# Substitutions in a minibinder against a Bacteroidales ASCH domain

The target was an ASCH domain-containing protein from Bacteroidales.

Target sequence: MVTIRESDKIIFVNIKNSYEALRNNDRSNPLYRDSVYNCTIKYWRIANEKASAATHILGCYKGKVIEVVRIKSVSSVPSGEYAGRKIFEGIEERQSPYMGLDIRELFDRLANFNTKYWNF

Starting minibinder: SLEKEYLRALEKEVEPALEFAMKIAKSPDEMADIIEELGKQDAQAASVMLDLLLQYMDKGPKATPEEDKRLFELDKKLQAQVAKDKAARQ

Computed backbone of the complex, before any changes:
Amino acid sequence: MVTIRESDKIIFVNIKNSYEALRNNDRSNPLYRDSVYNCTIKYWRIANEKASAATHILGCYKGKVIEVVRIKSVSSVPSGEYAGRKIFEGIEERQSPYMGLDIRELFDRLANFNTKYWNF
Amino acid sequence: SLEKEYLRALEKEVEPALEFAMKIAKSPDEMADIIEELGKQDAQAASVMLDLLLQYMDKGPKATPEEDKRLFELDKKLQAQVAKDKAARQ
């Protein structure tokens, strides 16, 4: 079982809908994003203090981590439908020990989640 | 740690109330009103309720950008009050 470092403040995000749109090449879906990276970093309702404190954002599909991004910068969408929501630019860490992590072992309840937080 | 155990217990206590409120609230503004009123009595519980709301909000009422902004600003206010409450106890 992978141990999460105590210094890593992790946002887990549920990318099911955007990832399925990507896999199906469903460009007409408003949740479509053109990469797993973009599915993971955009556009989340995350409070400012947590967004600023986060070290990693991890894209989750069916309870498992399929993308790991080490956060370098956080910004808010300035206007439009997603105004105020967060974008987490960073470095993809495809060799991270967090790849494949089963987050169902970390949280009692995951049904229909958008975000979950660890070590905050 | 004891703080993490306390927060987990508080989350479990708050979660049923949030689920009920999400079924009957007509808008994110109504959710913000409920959480703000709770915050007058217990800022920590209100902060936990808001955090859970943001984690599951796709199941509740759709939010406009203005409503999202209100929720983010409410979170900032509650975090500040929690910090004040902690300092007063020390």
């Amino acid at each position: 079982m992978v141990t999460i470092r105590e210094s890593d403040k992790i946002i887990f995000v549920n990318i099911k809908n955007s990832y399925e749109a990507l896999r199906n090449n469903d460009r007409s879906n408003p949740l479509y994003r053109d990469s797993v990276y973009n599915c993971t970093i955009k556009y989340w309702r995350i409070a400012n203090e947590k967004a600023s404190a986060a070290t990693h954002i991890l894209g989750c599909y069916k309870g498992k981590v399929i993308e790991v991004v080490r956060i370098k910068s956080v910004s808010s969408v300035p206007s439009g439908e997603y105004a105020g929501r967060k974008i987490f630019e960073g470095i993809e860490e495809r060799q991270s020990p967090y790849m494949g992590l089963d987050i169902r072992e970390l949280f009692d309840r995951l049904a229909n989640f958008n975000t979950k937080y660890w070590n905050f | 740690s004891l703080e993490k155990e306390y927060l987990r217990a508080l989350e479990k206590e708050v979660e049923p109330a949030l689920e009920f409120a999400m079924k009957i609230a007509k808008s994110p503004d109504e959710m913000a009103d409920i959480i703000e009123e709770l915050g007058k009595q217990d800022a920590q519980a209100a902060s936990v309720m808001l955090d859970l709301l943001l984690q599951y909000m796709d199941k509740g009422p759709k939010a406009t950008p203005e409503e999202d902004k209100r929720l983010f600003e409410l979170d900032k206010k509650l975090q500040a009050q929690v910090a004040k409450d902690k300092a007063a106890r020390q």

All structures and effects on binding described here were computed, not measured.

## Helix 4 and the loop before it

The first design combined K62N and F72E, and its predicted binding was worse than that of the starting template. The binder's Lys62, in the loop, had no steady target contact, while Phe72 on helix 4 lay against target Arg45 and Gly84. The variant could not be placed with confidence, perhaps because glutamate lacks the flat ring that suits an arginine's side.

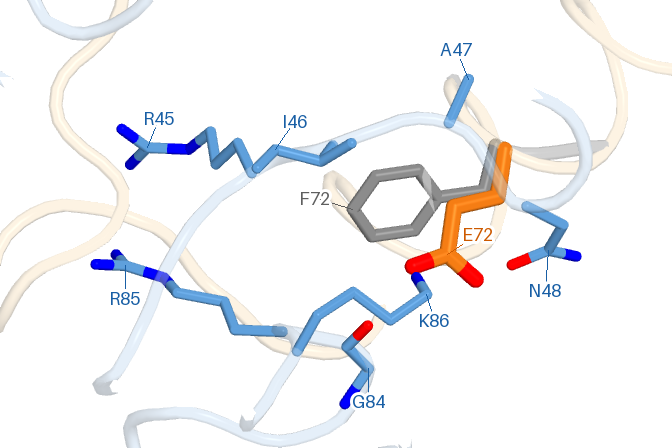
F72E near target Arg45 and Gly84, with the old side chain gray, the new one orange and target residues blue. The close-ups each come from a single predicted structure, whose polar contacts are dashed; the discussion ignores those that don't recur across predictions.

K12A with P65N had a strongly unfavorable predicted effect. Binder Lys12 had only grazed target Asp108, whereas Pro65 on helix 4 had rested on target Gly80 and Glu81. No reliable pose emerged, but a rigid proline may fit that target loop better than a polar asparagine.

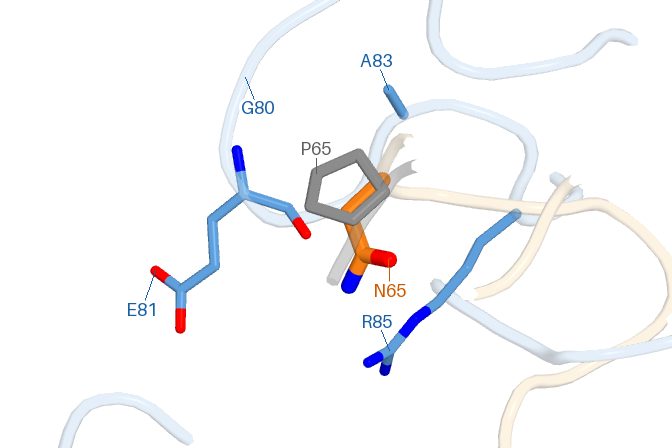
P65N beside target Gly80 and Glu81.

A63Y with D75M likely gave a looser binder than the template. The binder's Ala63 had brushed target Arg45 from the loop, and its Asp75 on helix 4 had sat against target Ala47. Both replacements were larger, so crowding was possible, though the modelled complex was too uncertain to show it.

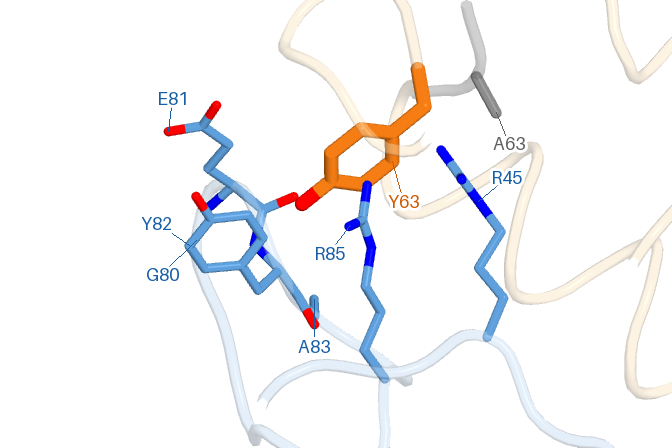
A63Y with target Arg45, Glu81 and Arg85.

## Helix 3 and the other contact helices

E15Q with Y56D impaired modelled binding. Binder Glu15 on helix 1 had formed a salt bridge with target Arg109, while Tyr56 on helix 3 had leaned on target Phe113 and Lys116, hydrogen bonding to the latter. Removing either the charge or the ring could explain why no dependable pose remained.

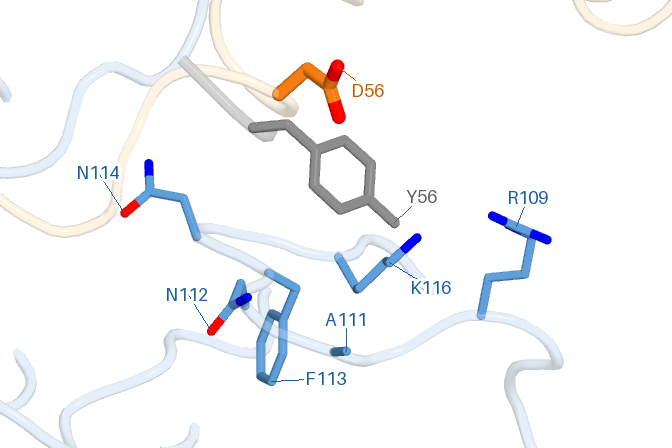
Y56D near target Phe113 and Lys116.

Binding after Q55N and Q79Y was predicted to be far worse, with no clear placement on the target. Binder Gln55 had made backbone-to-backbone hydrogen bonds with target Asn114 and Thr115 and packed against Thr115 and Tyr117. The binder's Gln79 had just reached target Glu49. The shorter asparagine may have disturbed the fit of helix 3, but the new tyrosine could also have contributed.

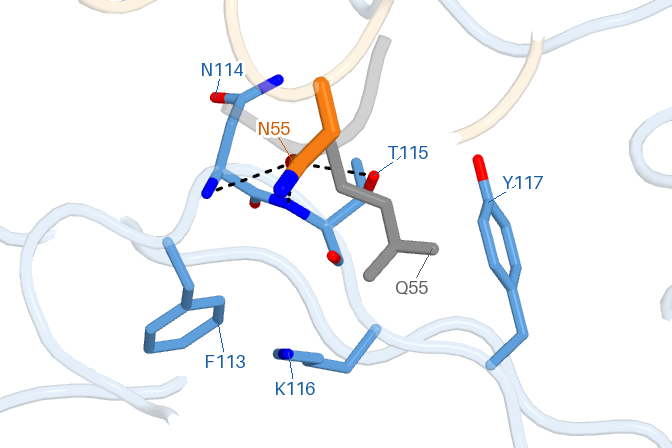
Q55N with target Asn114, Thr115 and Tyr117.

The computed effect of Y56R with F72L was unfavorable. This design removed the binder's aromatic rings at two target patches, Phe113/Lys116 and Arg45/Gly84, and its pose was unresolved. Arginine may be unwelcome beside a lysine, and leucine offers less flat surface than phenylalanine.

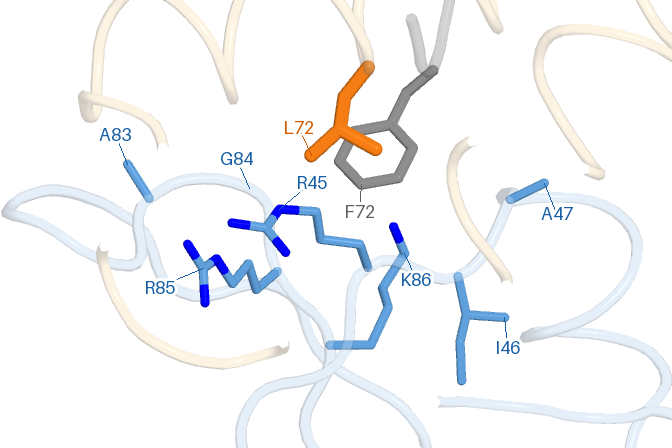
F72L beside target Arg45 and Gly84.

E19I with Y56G was expected to bind more loosely than the template. It took away the binder's other acidic partner for target Arg109, along with the whole side chain that had met target Phe113 and Lys116. No trustworthy complex resulted, and glycine's tendency to weaken helices may have added to those losses.

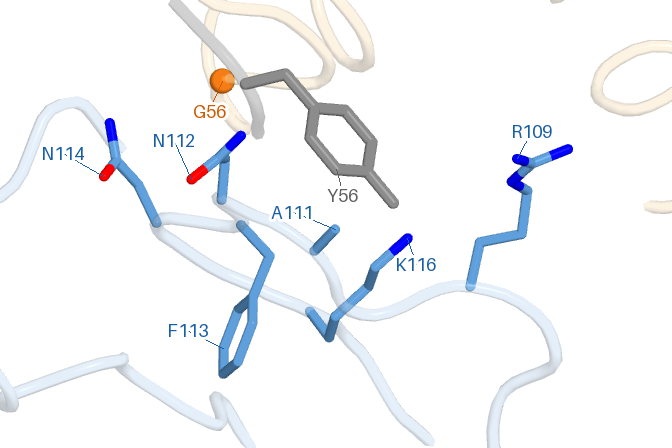
Y56G near target Arg109, Phe113 and Lys116.

P16D with D68K severely impaired predicted binding. Binder Pro16 had made no lasting contact, but Asp68 on helix 4 had formed salt bridges with target Arg45 and Arg85. Repulsion between the new lysine and those arginines was the natural suspect, although there was no credible pose to check.

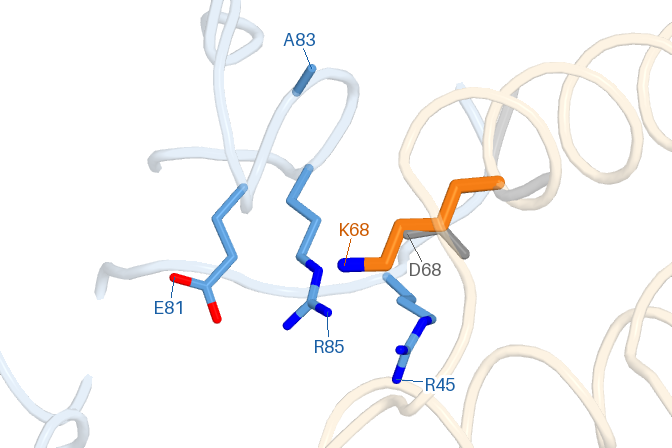
D68K with target Arg45 and Arg85.

## The loop after helix 3 and the far end of helix 4

With K59Q and Q79E, predicted binding was far better than the template's. Binder Lys59 had touched target Asn112 while sitting near the like charge of Arg109. Gln59 instead hydrogen bonded to the backbone of target Lys42 and Tyr43, lay against Trp44, and bonded to Arg85 through its own backbone. On helix 4, Glu79 turned a glancing contact with target Glu49 into a hydrogen bond to its backbone, despite their matching charges.

A neutral amide plausibly suited this basic surface better than lysine, though neither substitution was tested alone. Both were carried into the new template.

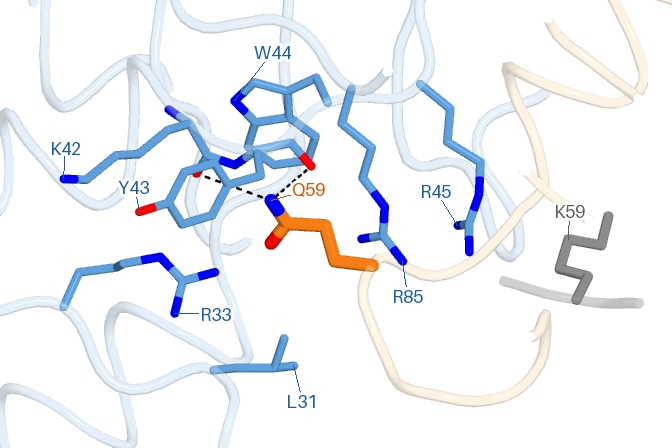
K59Q among target Lys42, Tyr43, Trp44 and Arg85.

Y56K with E79Q was unfavorable for computed binding. Binder Tyr56 had rested on target Phe113, whereas Lys56 only skimmed target Asn114. The binder's Gln79 still touched target Glu49 but lost the hydrogen bond. Lost aromatic packing would fit the earlier replacements of Tyr56.

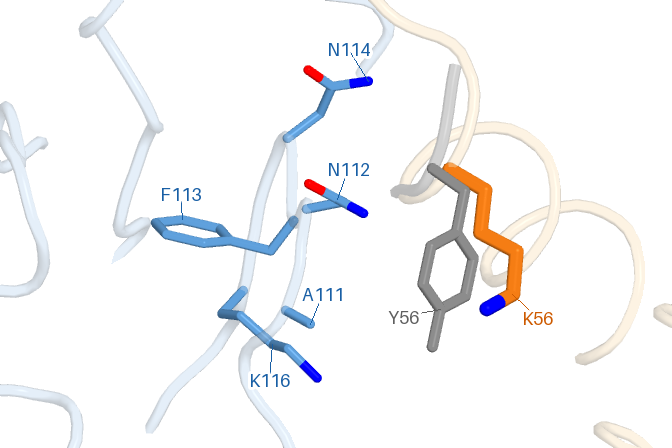
Y56K near target Phe113 and Asn114.

D58G with E79Q likely gave a tighter binder, and this design became the template. Binder Asp58 had hydrogen bonded to target Arg45 through its backbone. Gly58 kept that interaction and added a bond to the arginine's own backbone, while the binder's Gly60 also bonded to Arg45 and its Gln59 reached target Leu31. Glycine's freedom to bend may have let the loop settle around Arg45.

In exchange, binder Gln79 only brushed target Glu49, giving up both the hydrogen bond and the charge conflict. The binder also lost the salt bridge from Glu19 to target Arg109, and hydrogen bonds from Met57 to target Asn114 and from Gln59 to target Lys42.

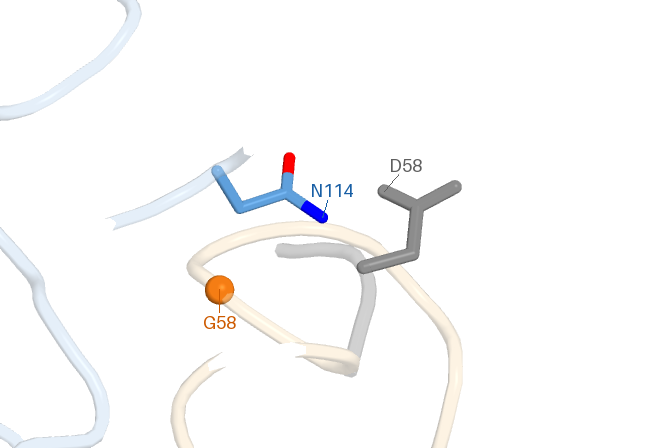
D58G shown with target Asn114.

G58W with D68Q greatly impaired modelled binding and left the pose undetermined. Both binder positions had held target Arg45, Gly58 through its backbone and Asp68 through packing and charge, with Asp68 also pairing with target Arg85. Tryptophan may have distorted the loop, and neutral glutamine cannot form salt bridges.

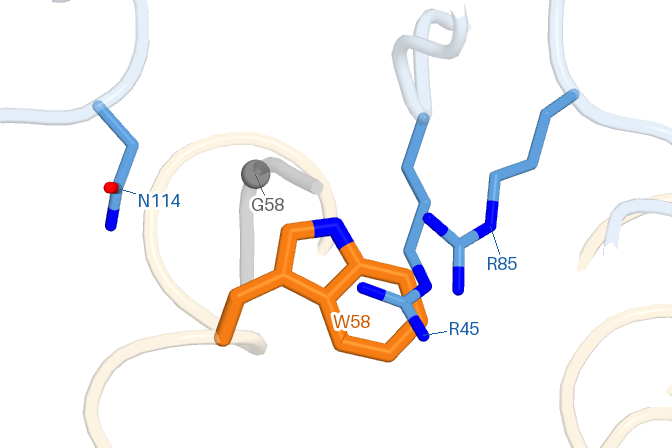
G58W with target Arg45, Arg85 and Asn114.

Predicted binding after K26P and A63F was far worse than the template's. Binder position 26 had no steady target contact before or after, Phe63 grazed target Arg45 just as alanine had, and binder Asp51 gained packing against target Lys50. These contacts did not explain the drop.

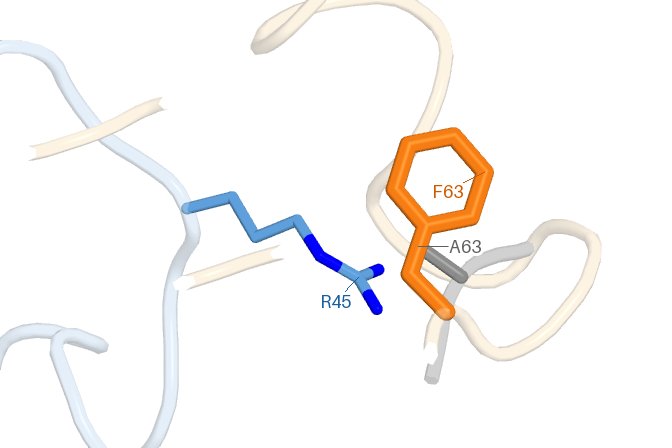
A63F beside target Arg45.

## Around target Arg45 and Ala47

L54Y with Q79E had an unfavorable predicted effect. Binder Leu54 on helix 3 had covered target Arg45 and Ala47, and tyrosine reached Ile46 as well. Glu79 lightly touched target Asn48 and Glu49. Elsewhere, binder Glu19 regained target Arg109 and binder Gln55 met target Phe113, but the binder's Asp68 and Phe72 both stopped packing against Arg45. The larger ring may have displaced contacts worth more than those gained.

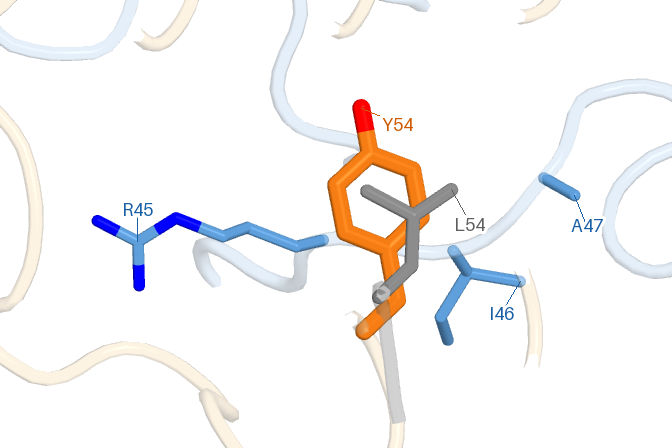
L54Y against target Arg45, Ile46 and Ala47.

G58Q with F72T was expected to bind far more loosely, and no convincing pose was found. Glutamine may have restricted the binder loop that bonded to target Arg45. Threonine was probably also too small to replace the ring spanning target Arg45, Gly84 and Arg85.

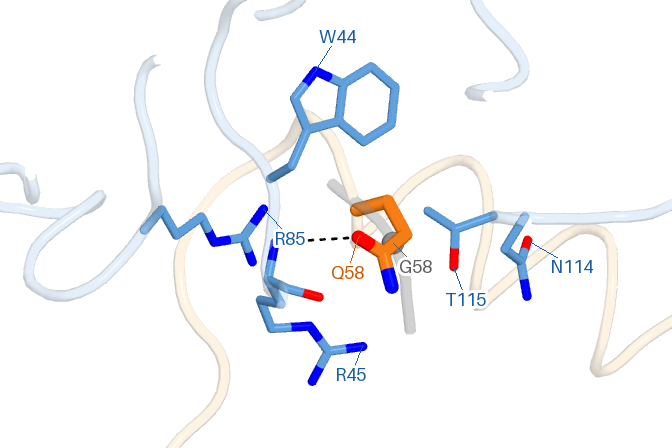
G58Q near target Trp44, Arg45 and Arg85.

F72D with Q79E impaired predicted binding. Binder Asp72 still touched target Gly84, but traded packing on Arg45 and Arg85 for a hydrogen bond to Asn48 and a salt bridge with Lys86. Binder Glu79 bonded to the backbone of target Asn48 and Glu49, close to the latter's negative charge, and the binder's Gln59, Lys69 and Lys76 gained contacts too. These largely polar additions apparently could not make up for the missing ring or the charge conflict.

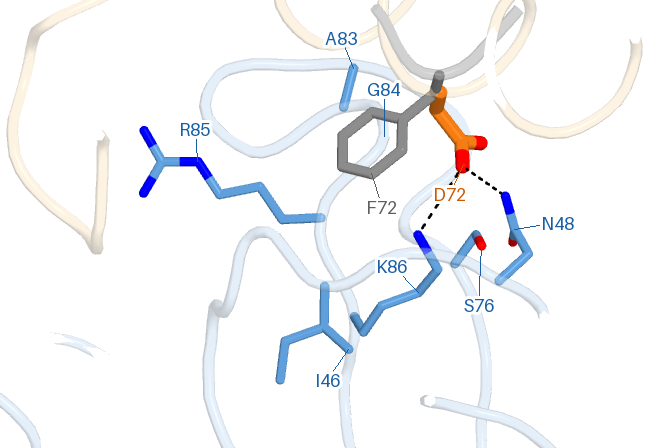
F72D with target Asn48, Gly84 and Lys86.

Binding after D51F and L54E was computed to be far worse. Binder Asp51 had formed a salt bridge with target Lys50, and Leu54 had supplied nonpolar contact with target Arg45 and Ala47. The pose was unreliable, but putting a ring at the charged site and a charge at the packing site plausibly mismatched both.

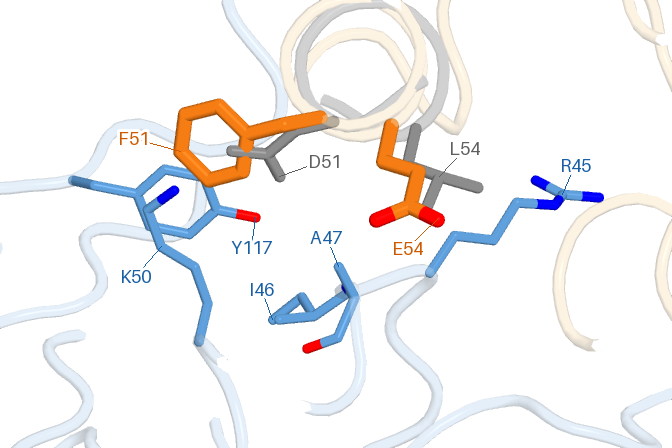
L54E and D51F near target Arg45, Ala47 and Lys50.

## The interface as a whole

The best design came from the D58G and E79Q step, and its predicted binding was far better than that of the start. With position 79 back to glutamine, it differed from the start only by D58G and K59Q.

Final sequence: SLEKEYLRALEKEVEPALEFAMKIAKSPDEMADIIEELGKQDAQAASVMLDLLLQYMGQGPKATPEEDKRLFELDKKLQAQVAKDKAARQ

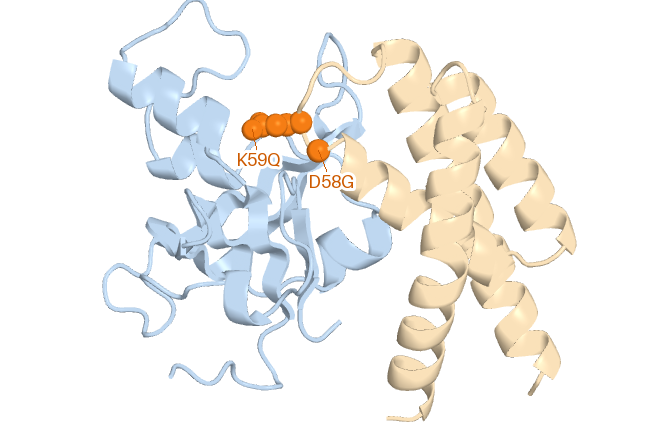
The final complex, with the target pale blue, the binder pale orange and the changed positions 58 and 59 as orange spheres.

Because substitutions came in pairs, preferences at single positions remain inferences. The predictions favored a binder that surrounded target Arg45, using leucine at 54, a flexible glycine at 58, an acid at 68 that also paired with target Arg85, and an aromatic ring at 72. They also favored neutral glutamine at 59, which in the final design lay against target Leu31 and Trp44 and hydrogen bonded to Arg33.

Around that core, they favored keeping binder Asp51 opposite target Lys50, Gln55 and Tyr56 along the target's Asn114 to Tyr117 stretch, Pro65 on target Glu81, and Asp75 by target Ala47 and Asn48. Binder position 79 showed no consistent preference between glutamine and glutamate. The changes to avoid, by these predictions, were positive charge at 56, 59 or 68, extra bulk at 54, 58 or 63, and loss of the rings at 56 and 72.